# Shaping a minibinder for a phosphoglycerate mutase

A site that places arginines and histidines beside a nonpolar patch poses a double chemical problem. Polar groups need partners to repay the water they lose on binding, while nonpolar surface needs side chains that fit it closely. The target here was a phosphoglycerate mutase from an Alphaproteobacteria bacterium, possibly one domain of it, and the binder was a 73-residue minibinder. Every structure and binding effect described, however plausible, was computed rather than measured.

Target sequence: MKRLFLLRHAKAGFATSDHARPLAKRGKRDAFWLGQYLKKSNLLPDYVLCSSAKRAKESLSQLSDGAGISVPTHFYKDLYLASAEHMTRKIQSLDININAPMIIGHNPGLSMLFHNLAKNPPKDDRSLKYPTCMVSILDFDIDNWSDLKTNGGQLVACIIPSDRIGQ

Starting binder: QDDFEFDEDLFERVFQSDDEEARRLLFRAFRAKDRLHRSRERGDEEATRRSERALREAWRALRSYVERRRRRQ

Computed backbone of the complex, before any changes:
Amino acid sequence: MKRLFLLRHAKAGFATSDHARPLAKRGKRDAFWLGQYLKKSNLLPDYVLCSSAKRAKESLSQLSDGAGISVPTHFYKDLYLASAEHMTRKIQSLDININAPMIIGHNPGLSMLFHNLAKNPPKDDRSLKYPTCMVSILDFDIDNWSDLKTNGGQLVACIIPSDRIGQ
Amino acid sequence: QDDFEFDEDLFERVFQSDDEEARRLLFRAFRAKDRLHRSRERGDEEATRRSERALREAWRALRSYVERRRRRQ
Repeated sequence: MKRLFLLRHAKAGFATSDHARPLAKRGKRDAFWLGQYLKKSNLLPDYVLCSSAKRAKESLSQLSDGAGISVPTHFYKDLYLASAEHMTRKIQSLDININAPMIIGHNPGLSMLFHNLAKNPPKDDRSLKYPTCMVSILDFDIDNWSDLKTNGGQLVACIIPSDRIGQ
Repeated sequence: QDDFEFDEDLFERVFQSDDEEARRLLFRAFRAKDRLHRSRERGDEEATRRSERALREAWRALRSYVERRRRRQ
């Protein structure tokens, strides 16, 4: 059994370049809350593949602070605005001993990846847009990541922090 | 290494649009980006240079097209 976390970075602010955009205040709040939620729900990844974009790195930092733990991480320049196909290949190359990886990435590639992998993805407009800080969690009945297939992921959860904060 | 600026908001807007030409240009840019990453991974300097040029051209074509469409709306 393998578990995949697909996190779109949290809401970004402004900078002189897209790659350098930091998190906005709301983005920091959302990512921190998500970390707390994942810890409380016992839904933590065992490894992180994170885009090199500043907003992705800061999303990870806030999530880690919220969860009260740090997860082994590698930062990838080639995950910045990566296609679904590239992310799929990167997942398929993961070490067999990584059981619950998280990708922190960008749209539209991440939304496409989620919908390619999920067996029965949600059809509501909110989930289709894949808003910032949304995480999808998919389970695969496989022993090795090289066996990852389209439509093979059983949806465990979709979590959108902005829909839950302030309730 | 990259001397142009990607824009995630632009990519997302185009992907979600019904504009077939904009979508075609978006996927051309994604293919060029994927080829660039693959050529770098294998250390193929000539393919890397070709892919960098293709990506630059694809990005410029997409931005140019979207700017023209925006002015008409």

In the starting model, the binder's helix 1 presented E8, D9 and E12 to a pocket lined by target R8, H9, R21, R55, H106 and N107. Binder F11, F15, F27 and F30 covered a patch formed by target L81, P108 and M112, and helix 2 continued toward target D78, H86 and R89. Each mutant was built from the baseline, the best design up to that point, and compared with it. Replacements always refer to the binder.

## The aromatic face and the arginine pocket

F11D, F30I and E41A together were computed to be strongly unfavorable. Binder F11 had rested on target L81 and P108, F30 on target S83 and P108, and E41 near the like-charged target D78. The mutant had no reliable pose. Putting aspartate against nonpolar surface was a plausible cause, though the replacements could not be judged separately.

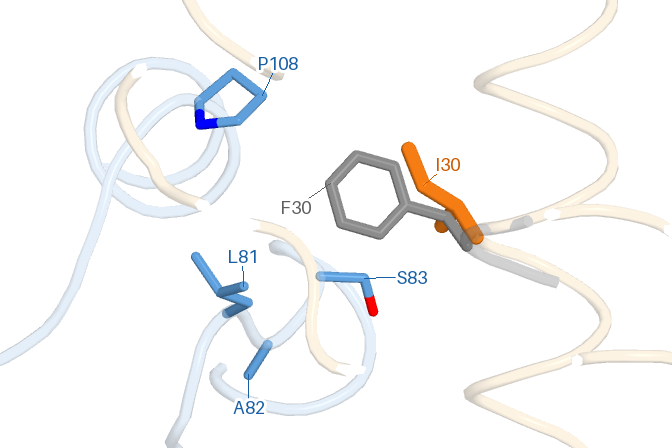
F30I overlaid on the baseline pose near target L81, A82, S83 and P108, with the old side chain gray, the new one orange and target residues blue. In every panel, a dashed line is a polar contact in that particular model; the text follows the consensus of the predictions, so the two can differ.

With D7S, F15R and F27Y, predicted binding was weaker. The serine removed a negative charge near target D18, and the tyrosine still lay against target M112. The arginine kept target P108 and hydrogen-bonded to the backbone of target L128 and K129, but gave up M112, while binder F6 lost target Y80. The new polar bonds may not have repaid the lost nonpolar cover.

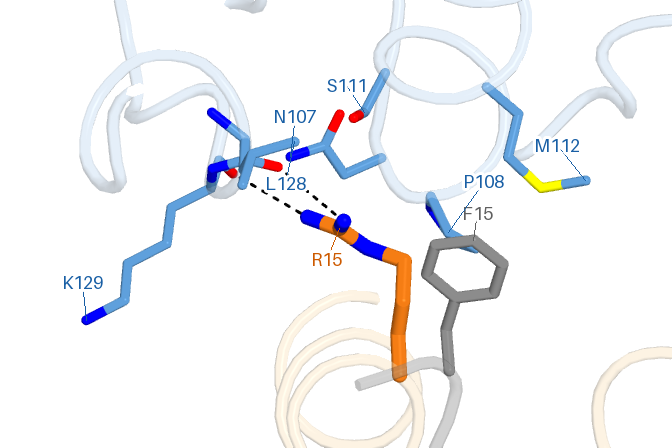
F15R beside target N107, P108, S111, M112, L128 and K129.

The predicted effect of E8D with E12L was strongly negative. Binder E8 had formed salt bridges with target R8 and R55, hydrogen-bonded to H9, H106 and the N107 backbone, and lain against L81. Binder E12 had also engaged target R8 and N107. No dependable pose emerged, perhaps because one carboxylate was shortened and the other removed.

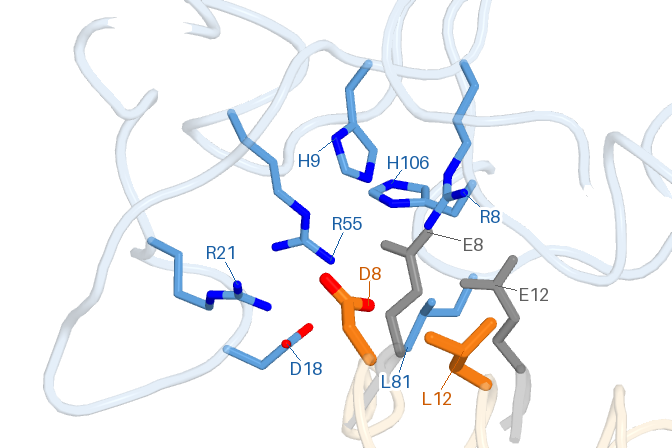
E8D and E12L overlaid on the baseline pose, with target R8, H9, D18, R21, R55, L81 and H106.

Pairing E8S with D9N weakened predicted binding. The serine bonded to target D18 and R21 in place of the glutamate's pocket partners, and the asparagine reduced a salt bridge with target R21 to a neutral hydrogen bond. Binder F15 shifted from target M112 to S111. Less negative charge facing the arginines was a likely cost.

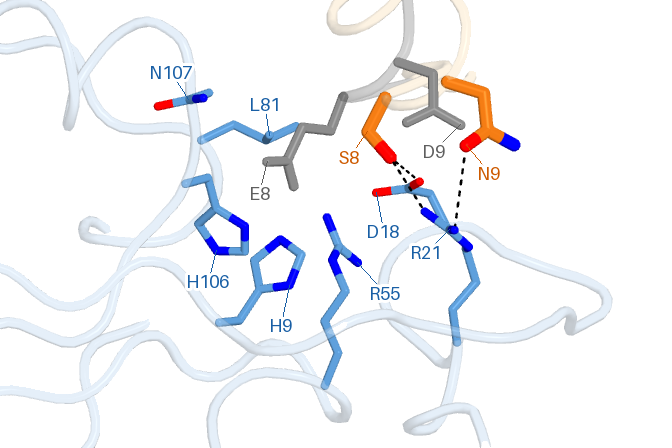
E8S and D9N among target H9, D18, R21, R55, L81, H106 and N107.

## Helix 2 and the pocket glutamate

H37K, on helix 2, made predicted binding much weaker. The lysine touched target D78 and H86, as the histidine had, but formed no salt bridge with the aspartate. Elsewhere, binder F6 lost target Y80, F11 lost target L81, and binder D34 came near the like-charged target E85. The imidazole ring may have seated the helix better, although the local contacts did not explain so large an effect.

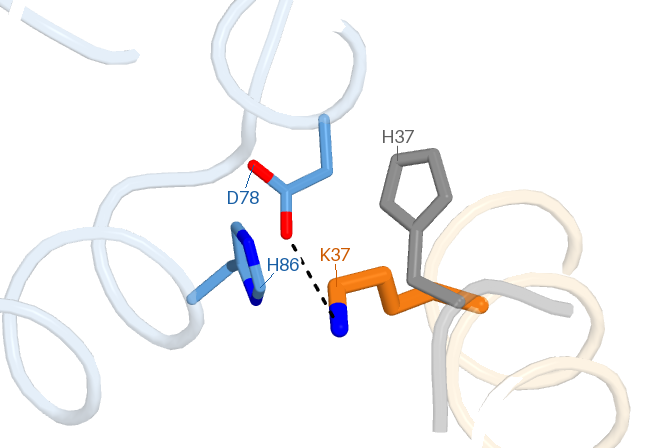
H37K next to target D78 and H86.

Combining E8D with F30V was computed to be unfavorable. The valine still met target S83 and P108. The aspartate kept a salt bridge with target R55, but lost R8, H9 and H106 and sat near the negative target D18. Binder E12 and K33 also lost hydrogen bonds, to target N107 and the Y80 backbone respectively. Aspartate, a methylene shorter than glutamate, seemed unable to span the pocket.

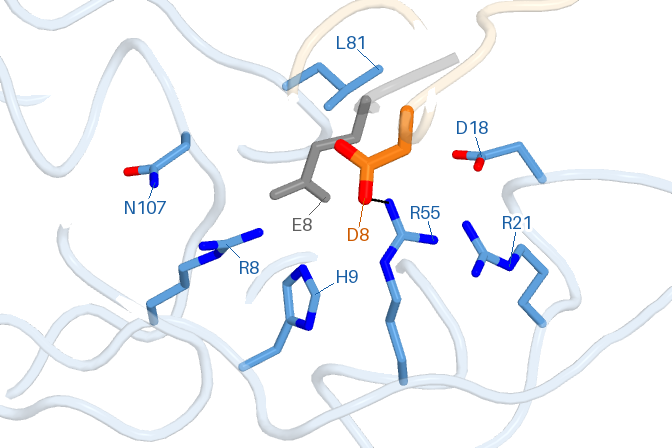
E8D with target R8, H9, D18, R21, R55, L81 and N107.

For E5D, E8Q and Q16E, the predicted effect was strongly negative. Binder E5 had leaned on target S17, and Q16 had only grazed target K129. The mutant could not be placed with confidence. Glutamine has the length of glutamate but cannot form salt bridges, which made position 8 a suspect without isolating it.

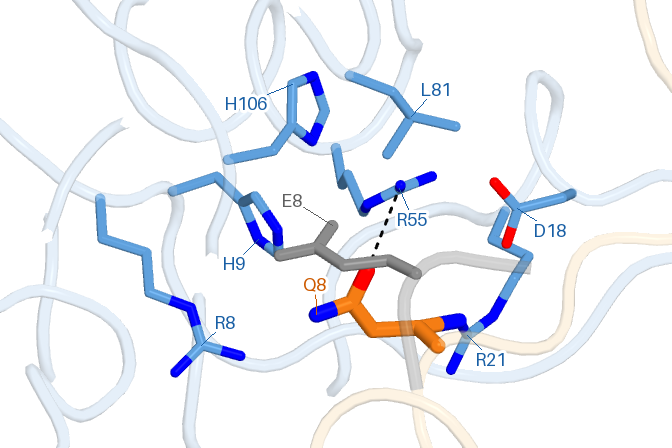
E8Q with target R8, H9, D18, R21, R55, L81 and H106.

## Beside target L81 and R89

F11M, in helix 1, strengthened predicted binding. The methionine lay against target L81 and P108, just as the phenylalanine had, so the contacts did not account for the gain. A flexible nonpolar chain may have fitted between them more easily than a rigid ring. This mutant became the baseline.

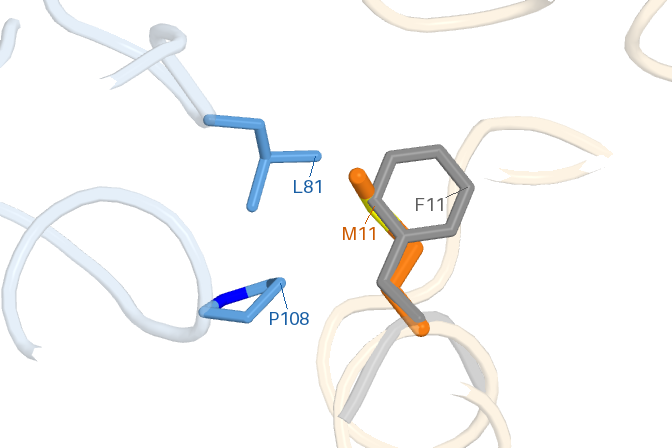
F11M against target L81 and P108.

D34Q had a negative predicted effect. The aspartate on helix 2 had formed a salt bridge with target R89, whereas the neutral glutamine rested against target E85. Because this replacement came alone, the lost charge pairing was a reasonable explanation. The baseline kept D34.

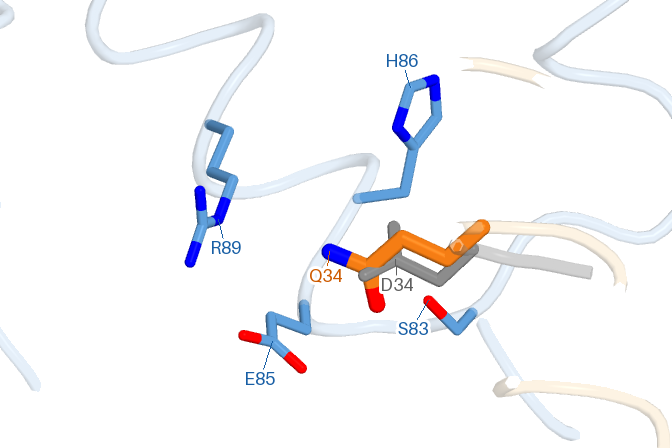
D34Q near target S83, E85, H86 and R89.

## Helix 1 and the pocket lining

With E8W and E12H, predicted binding was far weaker. Both glutamates had paired with target R8, and the mutant had no trustworthy pose. A bulky indole and a mostly neutral imidazole probably could not substitute for carboxylates in this tight, positive environment.

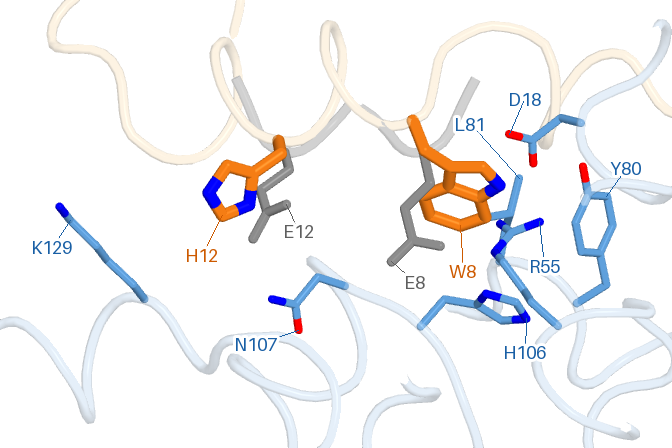
E8W and E12H overlaid on the baseline pose, with target D18, R55, Y80, L81, H106, N107 and K129.

E8Q together with F30H was computed to be highly unfavorable, and its placement was uncertain. The glutamine removed the charge that had faced target R8 and R55. The histidine put a more polar ring where phenylalanine had covered target P108. Either could have contributed, though E8Q had now fared poorly in different combinations.

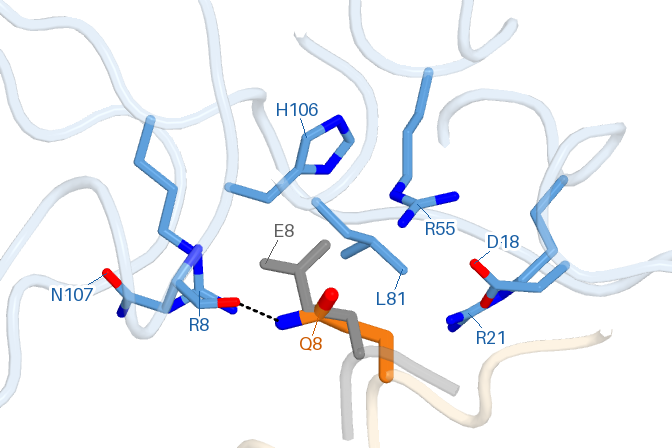
E8Q with target R8, D18, R21, R55, L81, H106 and N107.

E8R, E12K and K33R gave much weaker predicted binding, with no credible pose. Binder K33 had hydrogen-bonded to the target Y80 backbone and lain along L81, a role arginine might also fill. The charge reversals were the likelier cause, since they would aim positive groups at the target's arginines.

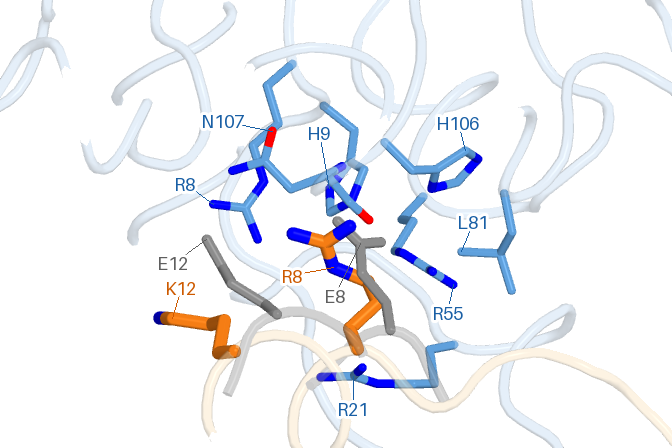
E8R and E12K overlaid on the baseline pose, with target R8, H9, R21, R55, L81, H106 and N107.

E8D by itself had a strongly negative predicted effect. The network with target R8, H9, R55 and H106 gave way to an uncertain pose. This isolated position 8: the charge was unchanged, so reach appeared to matter as well. Why E8D had cost less alongside F30V, on the earlier baseline, was unclear.

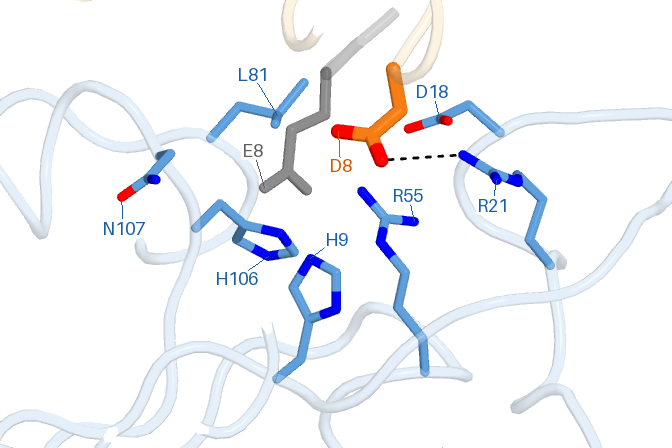
E8D with target H9, D18, R21, R55, L81, H106 and N107.

## The rim of the interface

Q16L, D18G and E52L were computed to be favorable as a group. At position 16 in helix 1, leucine settled against target K129, which glutamine had only brushed; a lysine's hydrocarbon stem can serve as nonpolar surface. Binder positions 18, in a loop, and 52, in helix 3, had no lasting target contact before or after. Binder F30 also gained target A82. No replacement could be credited alone, and all three entered the baseline.

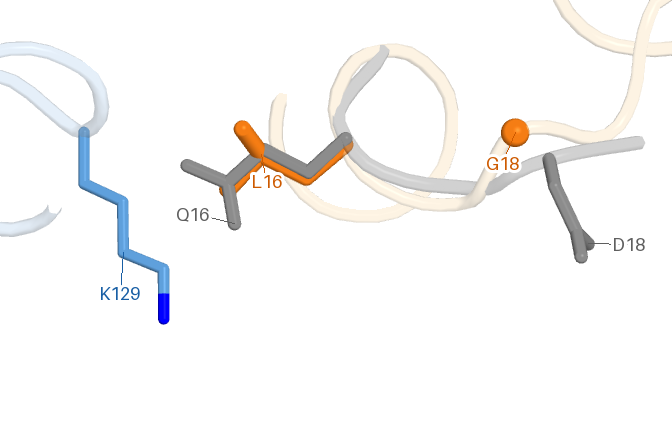
Q16L and D18G, with target K129 drawn.

Predicted binding was stronger with F4P and R38D. Loop position 4 stayed clear of the target. On helix 2, arginine had pressed against target R89, while aspartate hardly reached it. Relief of positive charge crowding may have helped, as might a stiffer loop. Binder E41 lost both its salt bridge with target R89 and its closeness to the like-charged target D78, and F6 lost target Y80. Both replacements were carried forward.

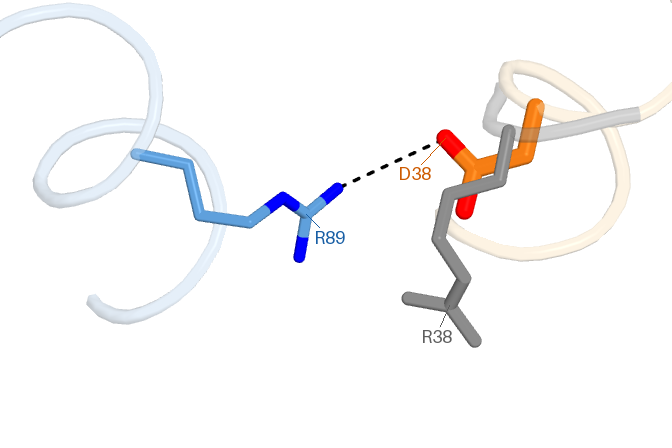
R38D beside target R89.

D7N with H37L had a negative predicted effect. The asparagine removed a charge near target D18 and only skimmed that residue and L81. The leucine still touched target D78 and H86, but binder K33 lost target L81. As with lysine at position 37, the same neighbors were retained, suggesting that the histidine's shape or polarity mattered, although D7N could have shared the cost.

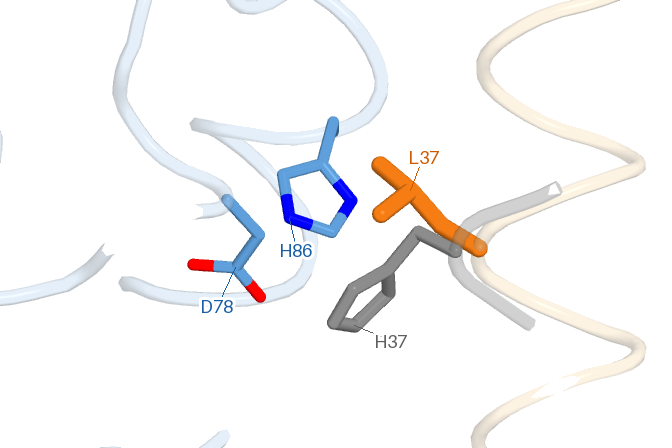
H37L next to target D78 and H86.

F6Y left predicted binding essentially unchanged. In the binder's N-terminal loop, phenylalanine had touched target L81, and tyrosine touched both Y80 and L81. The added contact brought no clear computed benefit, so the baseline kept F6.

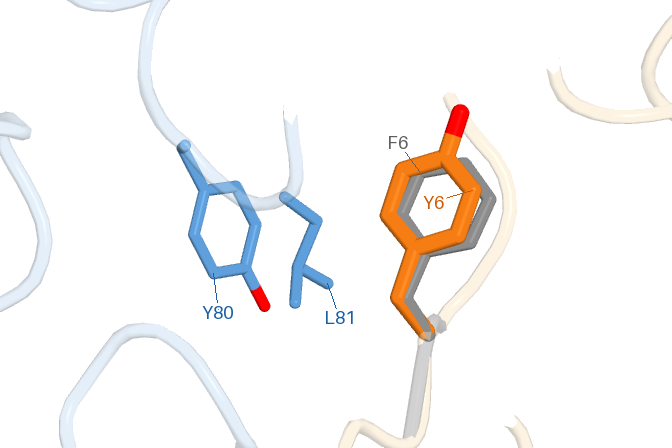
F6Y against target Y80 and L81.

## The assembled interface

The best design overall carried F4P, F11M, Q16L, D18G, R38D and E52L. Its predicted binding was far stronger than that of the start, and its interface was modelled with confidence.

Final binder: QDDPEFDEDLMERVFLSGDEEARRLLFRAFRAKDRLHDSRERGDEEATRRSLRALREAWRALRSYVERRRRRQ

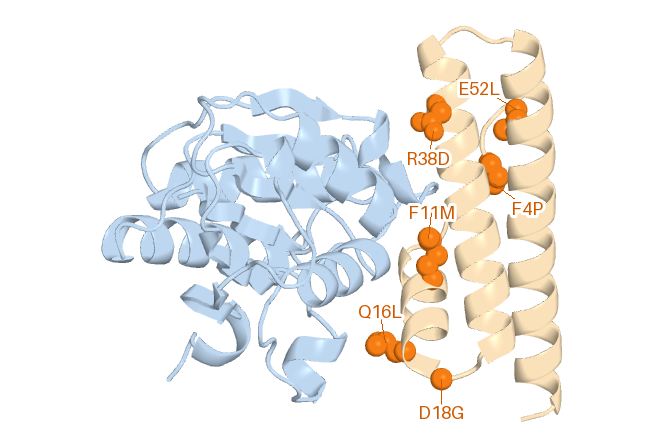
The whole final complex, with the target pale blue, the binder pale orange and side chains that differ from the start as orange spheres.

Above all, the predictions favored glutamate at binder position 8, with the charge and reach to engage target R8, H9, R55 and H106. Every mutant that altered it had weaker predicted binding. Binder D9 and E12 supplied further acidic partners for target R21 and R8, though neither was replaced alone.

Over target L81, P108 and M112, the predictions favored nonpolar cover: methionine at binder position 11, with phenylalanines retained at 15, 27 and 30. On helix 2 they favored H37 against target D78 and H86, and aspartate over glutamine at 34, although D34 ended up hydrogen-bonded to target S83 instead of paired with R89. Leucine at 16 and aspartate at 38 were favored only within combinations, and position 6 tolerated either phenylalanine or tyrosine.

The predictions argued against shortened, neutral, bulky or positive side chains at binder position 8, and against lysine at 37. More tentatively, they disfavored charges on the nonpolar patch and an arginine crowding target R89.